# Antibody recognition of a coral K Homology domain

The target, a K Homology domain-containing protein from Scleractinia: MEKGSDNGKKSKNGGKTRNTNDDLRRSTQEEACEFLPVAENHIGFIIGKKGSTVKQIQETSGAKISTQSEKGRIGFAIRGNERQRARAKELIHKKLVGSY

The starting antibody Fv: VH: EVQLQQSGPGLVKPSQTLSLTCAISGDPISTFFNAWNWIRQSPSRGLEWLGRTAYSRGWENDYAVSVKSRITINPDTSKNQFSLQLNSVTPEDTAVYYCARENIFLIEGPLIEFFDVWGQGTMVTVSS VL: QAVVTQPASVSGSPGQSITISCTGTSSDIGGFGAISWYQQHPGKAPKLIIYENTKRPSGISYRFSGSKSGNTASLTISGLQAEDEANYYCSSDADDESFGGGTKVTVL

Folding the sequences together gives this model.
């Protein structure tokens, strides 16, 4: 299918006139990447054996997660829309504090 | 830069314990995103992964099912090395034994793991 | 657990391209892990030549290329040279580390 601002067809104009009309709401639907710092010794705990824990977090949240360990930035890069990223962060936090 | 140097006896009698050591230079053994592996090779079985140790919230070991009842891998942070102990050996344990560093990382999907640094190999013969 | 298989041997003449396959087994292949390839000359330790299906470590010739499609990964050696004669192993990281049986490459 065709695309967004890229998709300058009238379907974008005629359909649902901005029900929220907020740039913030538009940005929450779009995919972004954000960094979640995590203590270095907790990285493997969040990943789990053979990636089992992080796979479940990715599946449950819908976010995509990468490790990041360069230049003093240690933790996870989390990609997804705002809801997906928020859920991924929540699941990681719950794992770290024993509430999952 | 990371180098692995193996040591240990090349001849072991049946029913005894095979013991090897792998010394690490260039990085601490406790470096995150790394796992420290033992892999053996024989003409009949090819390359066979035996197990690994890795640091997370503590040292965690994973062993191949085929040797799980007989194998122990021990990290030693003070000497920056890790060992292999394989109990109750038989002639079928005759092989070249390698230690290897495994890189572990995640890029928006599956876990990525590969062995980028290998020790020189130790031929171990199990014979009377 | 993922199981990977390779042909026992592949041969080619100098200057040709050859391809070594590495095939995952069964219906769980859709999730079989990233593939790495190792080259081993007689008497030497294995050497990593491809990781993450397609990537070359520093110092590995561009003549080596990897690909993956469906449940099959491939190592291609272009411009075949005598020193490419070796055993080649693929490895999957899905469960326990598992190596293929190896492919002996012969340069004719």

The site spans a helical stretch of the target around Glu40–Ile47, the loop Gly48–Gly51, a helix bearing Val54 and Gln58, and strands carrying Lys64–Thr67 and Arg79. Antibody residues are numbered sequentially along each chain. Nothing here has been assayed: all structures and effects on binding are model predictions. Each step is compared with the baseline, the best design so far.

## Step 1. Heavy-chain p.Pro110Glu

From what the model says, p.Pro110Glu likely enhances binding greatly, and it enters the baseline. Neither side chain at this CDR-H3 position keeps contact with the target. Next door, heavy-chain Gly109 gains a backbone-to-backbone hydrogen bond with target Ile65, while heavy-chain Leu111 leaves target Ile47. Removing proline's ring may let the loop settle against the strand.

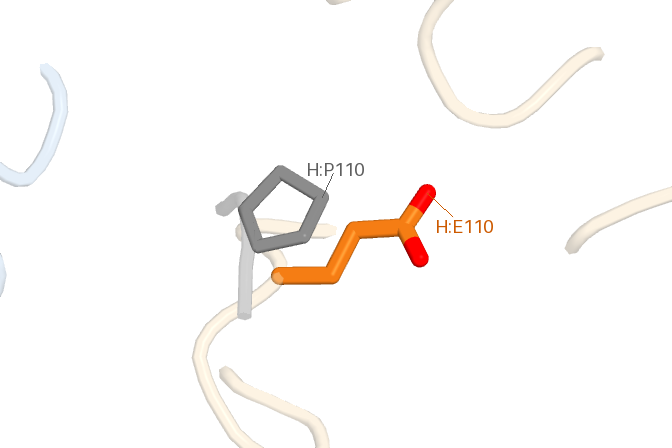
Heavy-chain p.Pro110Glu has no target residue near enough to draw; close-ups show old side chains in gray, new ones in orange and target residues in blue. The close-ups each come from a single predicted structure, whose polar contacts are dashed; some don't hold up in repeat predictions, and the text doesn't count them.

## Step 2. Heavy-chain p.Ser56Asp

The p.Ser56Asp variant brings no predicted gain or loss and is set aside. Both serine and aspartate at this CDR-H2 position rest against target Gly44, and the added charge finds no partner.

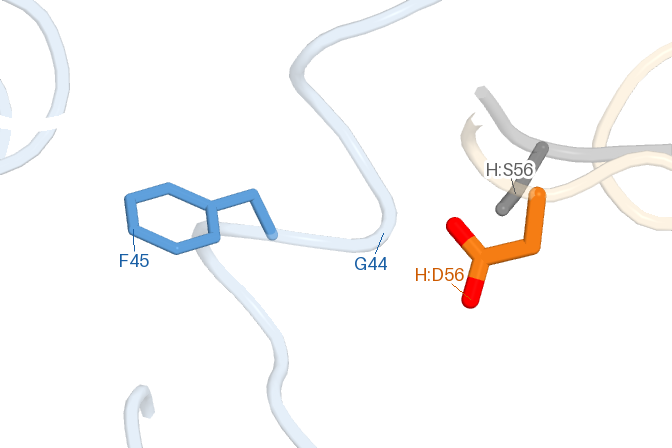
Heavy-chain p.Ser56Asp beside target Gly44 and Phe45, with the old binder laid onto the new pose.

## Step 3. Heavy-chain p.Phe33Ser

By the model's reckoning, p.Phe33Ser binds about as well as the baseline, which stands. The CDR-H1 ring lies against target Ile43, Thr67 and Ile74, and serine gives up these contacts. Neighbouring heavy-chain Phe32 now reaches Ile43, which may compensate.

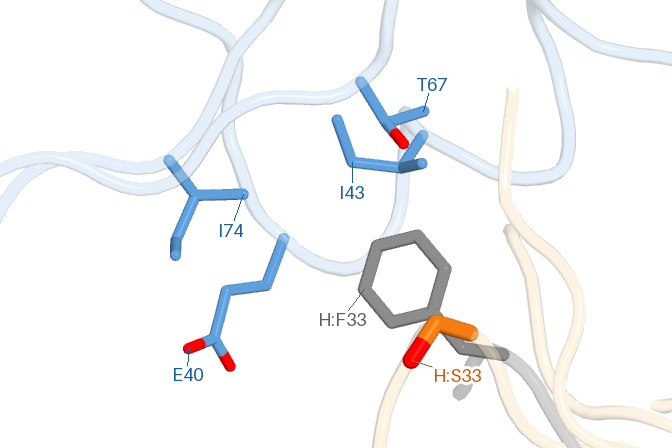
Heavy-chain p.Phe33Ser with target Glu40, Ile43, Thr67 and Ile74.

## Step 4. Heavy-chain p.Gly109Leu

With p.Gly109Leu, predicted binding is greatly diminished, and the edit is discarded. The glycine backbone in CDR-H3 hydrogen-bonds to target Gln58 and to the backbone of Ile65. Leucine loses both bonds and leans on Gln58 and Lys64 instead. The close approach probably depends on glycine's small size or backbone freedom.

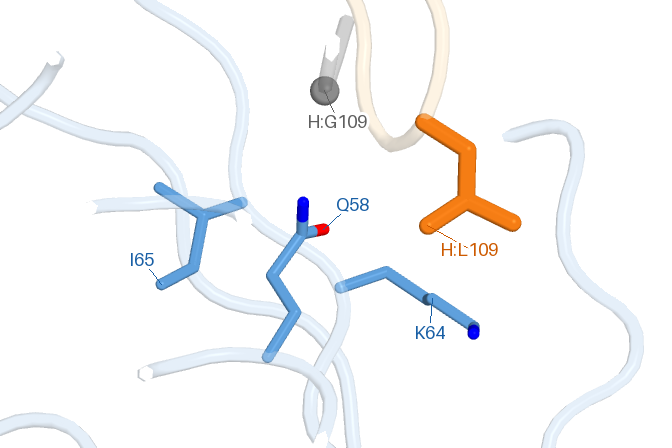
Heavy-chain p.Gly109Leu with target Gln58, Lys64 and Ile65.

## Step 5. Heavy-chain p.Ala54Arg / light-chain p.Asp93Ser

This variant shows better predicted binding and becomes the baseline. In CDR-H2, alanine makes no contact, whereas the longer arginine just reaches target Gly44, Gly48 and Lys49. Light-chain position 93, in CDR-L3, stays off the target. Arginine's reach is a plausible contributor, but the two edits are not separated.

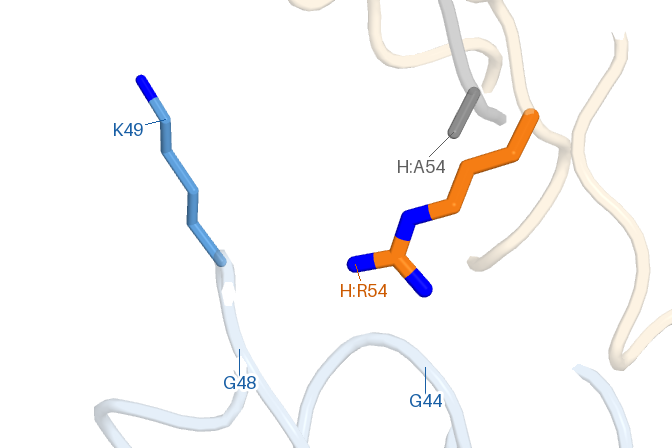
Heavy-chain p.Ala54Arg with target Gly44, Gly48 and Lys49.

## Step 6. Heavy-chain p.Glu60Arg

The model suggests that p.Glu60Arg diminishes binding, so glutamate stays. This CDR-H2 glutamate has no lasting contact, and arginine only grazes target Phe45. Hydrogen bonds gained elsewhere do not explain the decline; reversing a negative charge near a lysine-rich site may be unfavorable.

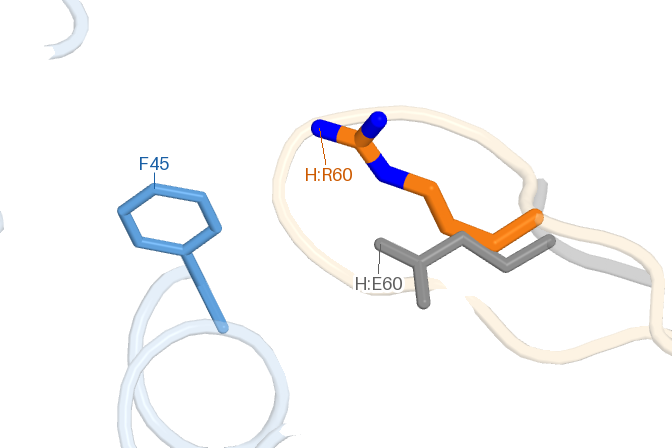
Heavy-chain p.Glu60Arg with target Phe45.

## Step 7. Heavy-chain p.Phe32Tyr / p.Phe105Tyr / light-chain p.Ala94Gly

This variant is kept as the new baseline, since it is predicted to bind better. Heavy-chain Tyr32 lies against target Glu40 and Asn41, as phenylalanine does. Heavy-chain position 105 (CDR-H3) still brushes target Thr67, and light-chain position 94 (CDR-L3) still brushes target Lys50. Heavy-chain Leu106 gains contact with target Ile47, suggesting a snugger hydrophobic fit that cannot be credited to any one edit.

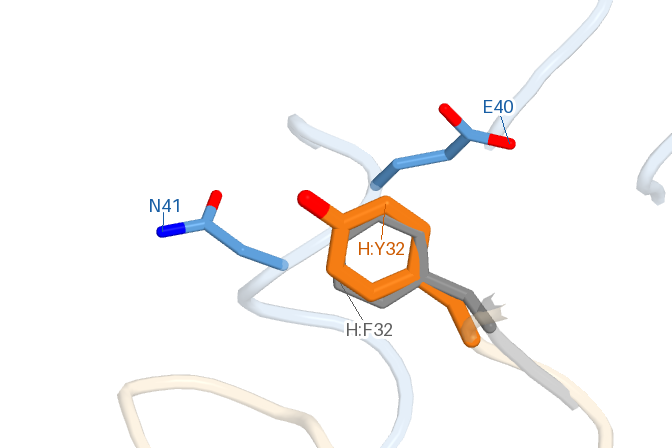
Heavy-chain p.Phe32Tyr with target Glu40 and Asn41.

## Step 8. Heavy-chain p.Thr31His

The model rates p.Thr31His about as good a binder as the baseline, and it is not retained. Neither residue at this CDR-H1 position holds on to the target. Nearby, heavy-chain Tyr32 trades target Asn41 for Ile74, with no evident net benefit.

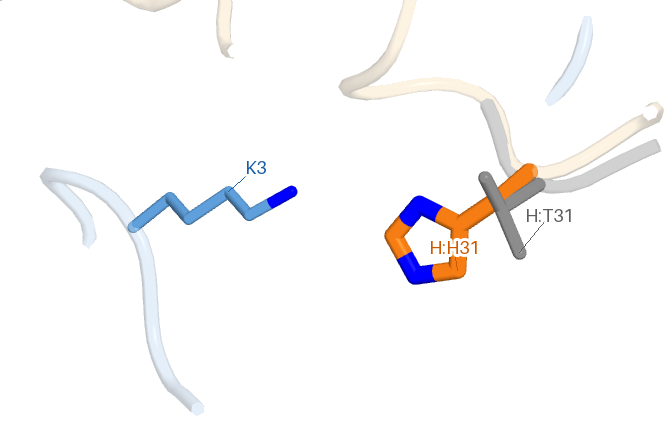
Heavy-chain p.Thr31His with target Lys3.

## Step 9. Heavy-chain p.Gly58Arg / light-chain p.Ala34Ser / p.Ile35Val

Predicted binding is essentially unaffected by these edits, and the baseline stands. The CDR-H2 position and both CDR-L1 positions lack stable target contacts before and after, which probably explains their tolerance.

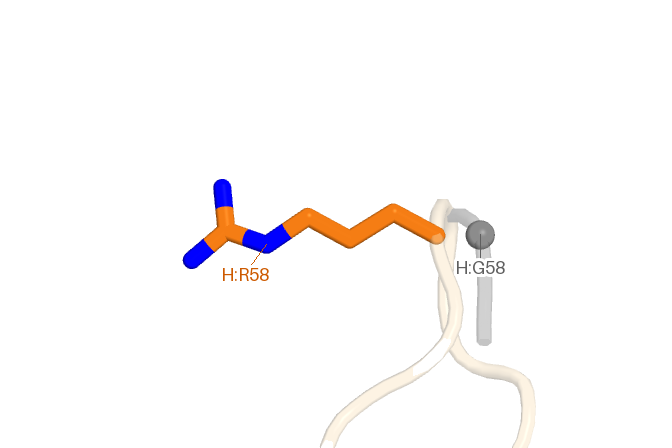
Heavy-chain p.Gly58Arg, with no target residue near enough to draw.

## Step 10. Heavy-chain p.Arg54Tyr / p.Tyr105Ser

This variant shows poorer predicted binding and is not adopted. In the current baseline, heavy-chain Arg54 hydrogen-bonds to the backbones of target Gly44 and Gly48, a task suited to its guanidinium donors. Tyrosine loses these bonds and merely skims target Lys49. Heavy-chain Ser105 keeps the faint contact with target Thr67. The lost bonds are the likelier cause, although neither edit is isolated.

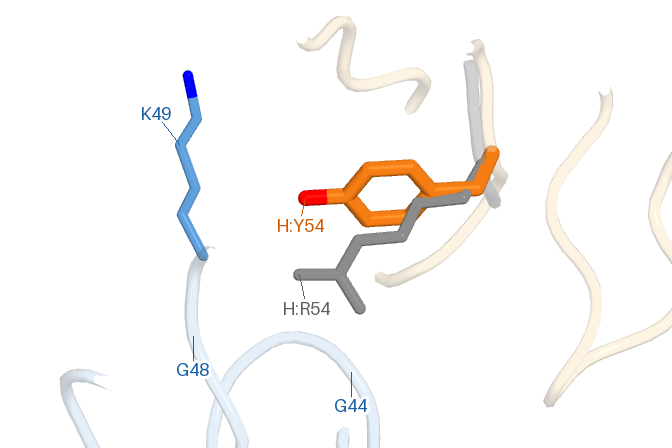
Heavy-chain p.Arg54Tyr with target Gly44, Gly48 and Lys49.

## Step 11. Heavy-chain p.Tyr32Asn / p.Leu106Tyr / p.Ile107Trp

According to the model, these edits likely diminish binding, and none is retained. Heavy-chain Asn32 keeps target Glu40 but loses Asn41. In CDR-H3, Leu106 nestles among target Ile47, Val54, Ile65, Ser66 and Thr67. Tyrosine preserves the backbone bonds to Thr67 and adds a hydrogen bond to target Gly51, but surrenders the packing along the strand. Heavy-chain Trp107 presses on target Ser66, which isoleucine hardly reaches. The larger rings may fit poorly, though blame cannot be apportioned.

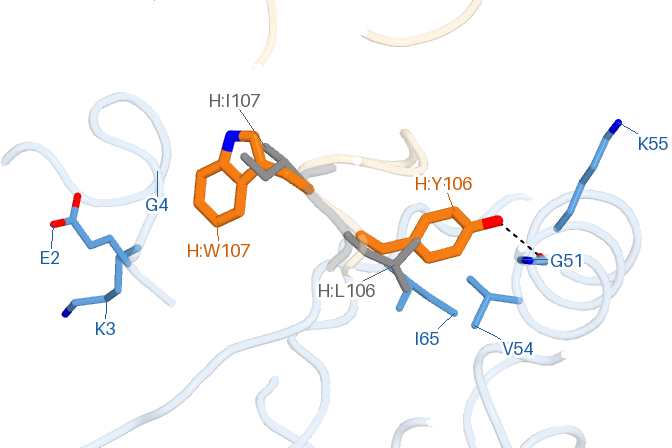
Heavy-chain p.Leu106Tyr / p.Ile107Trp with target residues including Gly51, Val54, Lys55 and Ile65.

## Step 12. Light-chain p.Gly30Asp

The p.Gly30Asp variant yields no appreciable change in predicted binding and is left out. In CDR-L1, aspartate forms a salt bridge with target Lys55 where glycine makes no contact. Such a pair may barely repay the cost of shedding water.

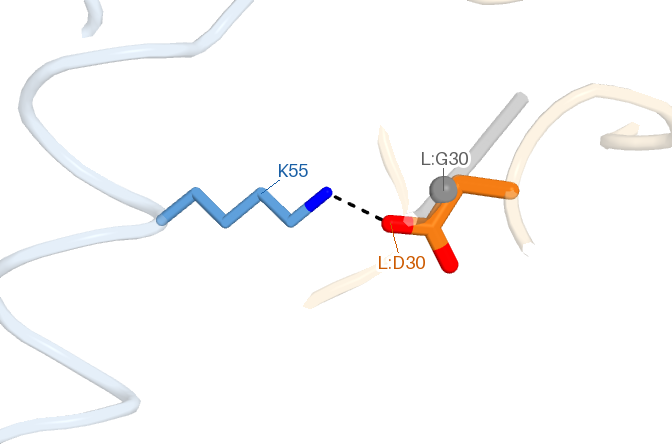
Light-chain p.Gly30Asp with target Lys55.

## Step 13. Heavy-chain p.Arg57Ser / p.Gly109Gln / light-chain p.Gly30Asp

By the model's reckoning, this variant is a far weaker binder than the baseline, which stands. The model cannot place it reliably, so its contacts are unknown. In the baseline, heavy-chain Arg57 (CDR-H2) lies along target His42 and Phe45 and shares a backbone hydrogen bond with Asn41, while heavy-chain Gly109 bonds to target Gln58 and Ile65. The light-chain edit is neutral alone, so suspicion falls on the heavy-chain pair.

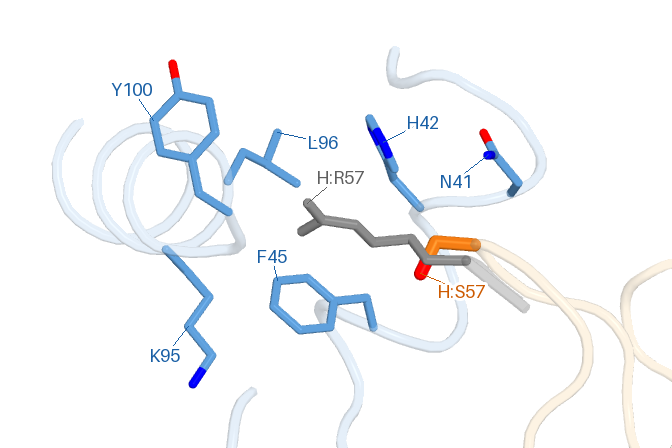
Heavy-chain p.Arg57Ser with target residues including Asn41, His42 and Phe45.

## Step 14. Light-chain p.Asp95Gly / p.Glu97Asp

These CDR-L3 edits leave predicted binding about the same and are not carried forward. Light-chain position 95 grazes target Lys50 with either residue. Light-chain Asp97 settles against that lysine, which the baseline glutamate does not steadily reach, but forms no salt bridge.

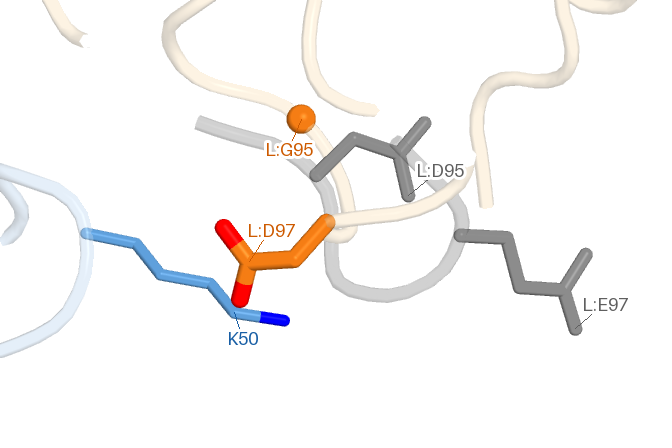
Light-chain p.Asp95Gly / p.Glu97Asp beside target Lys50, with the old binder laid onto the new pose.

## Step 15. Heavy-chain p.Ser56Thr / p.Tyr105His / p.Gly109Asn

This variant shows much poorer predicted binding and is discarded. Heavy-chain Thr56 and His105 preserve the contacts with target Gly44 and Thr67, respectively. Heavy-chain Asn109 keeps the backbone bond to target Ile65 and still hydrogen-bonds to Gln58, though no longer through its own backbone. Elsewhere, heavy-chain Arg54 loses its bond to target Gly44. The edits are not separated, but every variant replacing Gly109 fares far worse, which points to glycine's size or flexibility.

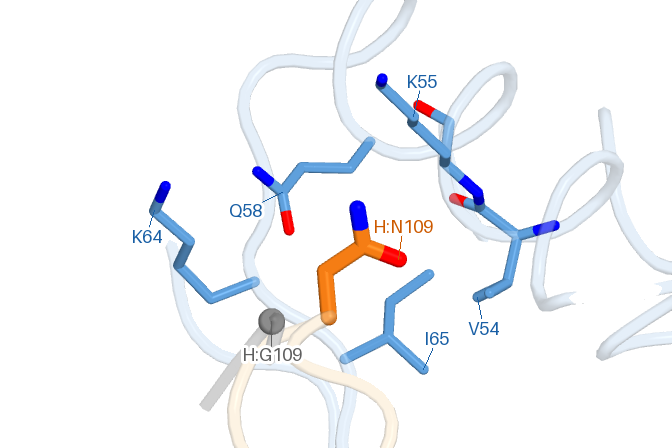
Heavy-chain p.Gly109Asn with target Val54, Lys55, Gln58, Lys64 and Ile65.

## The final design

The best design is the baseline from step 7: VH: EVQLQQSGPGLVKPSQTLSLTCAISGDPISTYFNAWNWIRQSPSRGLEWLGRTRYSRGWENDYAVSVKSRITINPDTSKNQFSLQLNSVTPEDTAVYYCARENIYLIEGELIEFFDVWGQGTMVTVSS VL: QAVVTQPASVSGSPGQSITISCTGTSSDIGGFGAISWYQQHPGKAPKLIIYENTKRPSGISYRFSGSKSGNTASLTISGLQAEDEANYYCSSSGDDESFGGGTKVTVL

It carries heavy-chain p.Phe32Tyr / p.Ala54Arg / p.Phe105Tyr / p.Pro110Glu and light-chain p.Asp93Ser / p.Ala94Gly. Its interface is modelled with confidence, and it is predicted to bind far better than the start.

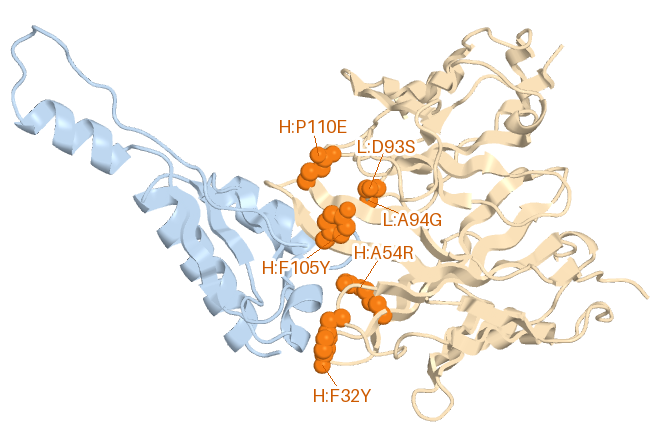
The final complex, with the target in pale blue, the binder in pale orange and side chains that differ from the start as orange spheres.

## What the target asks of a binder

The predictions favor a CDR-H3 that hugs the target's Ile65–Thr67 strand through backbone hydrogen bonds. On the heavy chain, that means glycine at 109, glutamate rather than proline at 110, and probably leucine at 106 against target Ile47 and Val54. Heavy-chain Glu108 pairs with target Arg79, and light-chain Asp96 with target Lys50, though neither is edited here.

Across the rest of the site, the predictions favor heavy-chain Arg54 donating hydrogen bonds to the backbones of target Gly44 and Gly48, Arg57 along target His42 and Phe45, and an aromatic ring at 32 against target Glu40 and Asn41. These preferences rest on combined edits.

Above all, the predictions disfavor any of the tested side chains at heavy-chain 109. They also weigh against arginine at heavy-chain 60 and, less certainly, large aromatics at 106 and 107. An added peripheral salt bridge, as with target Lys55, need not improve predicted binding.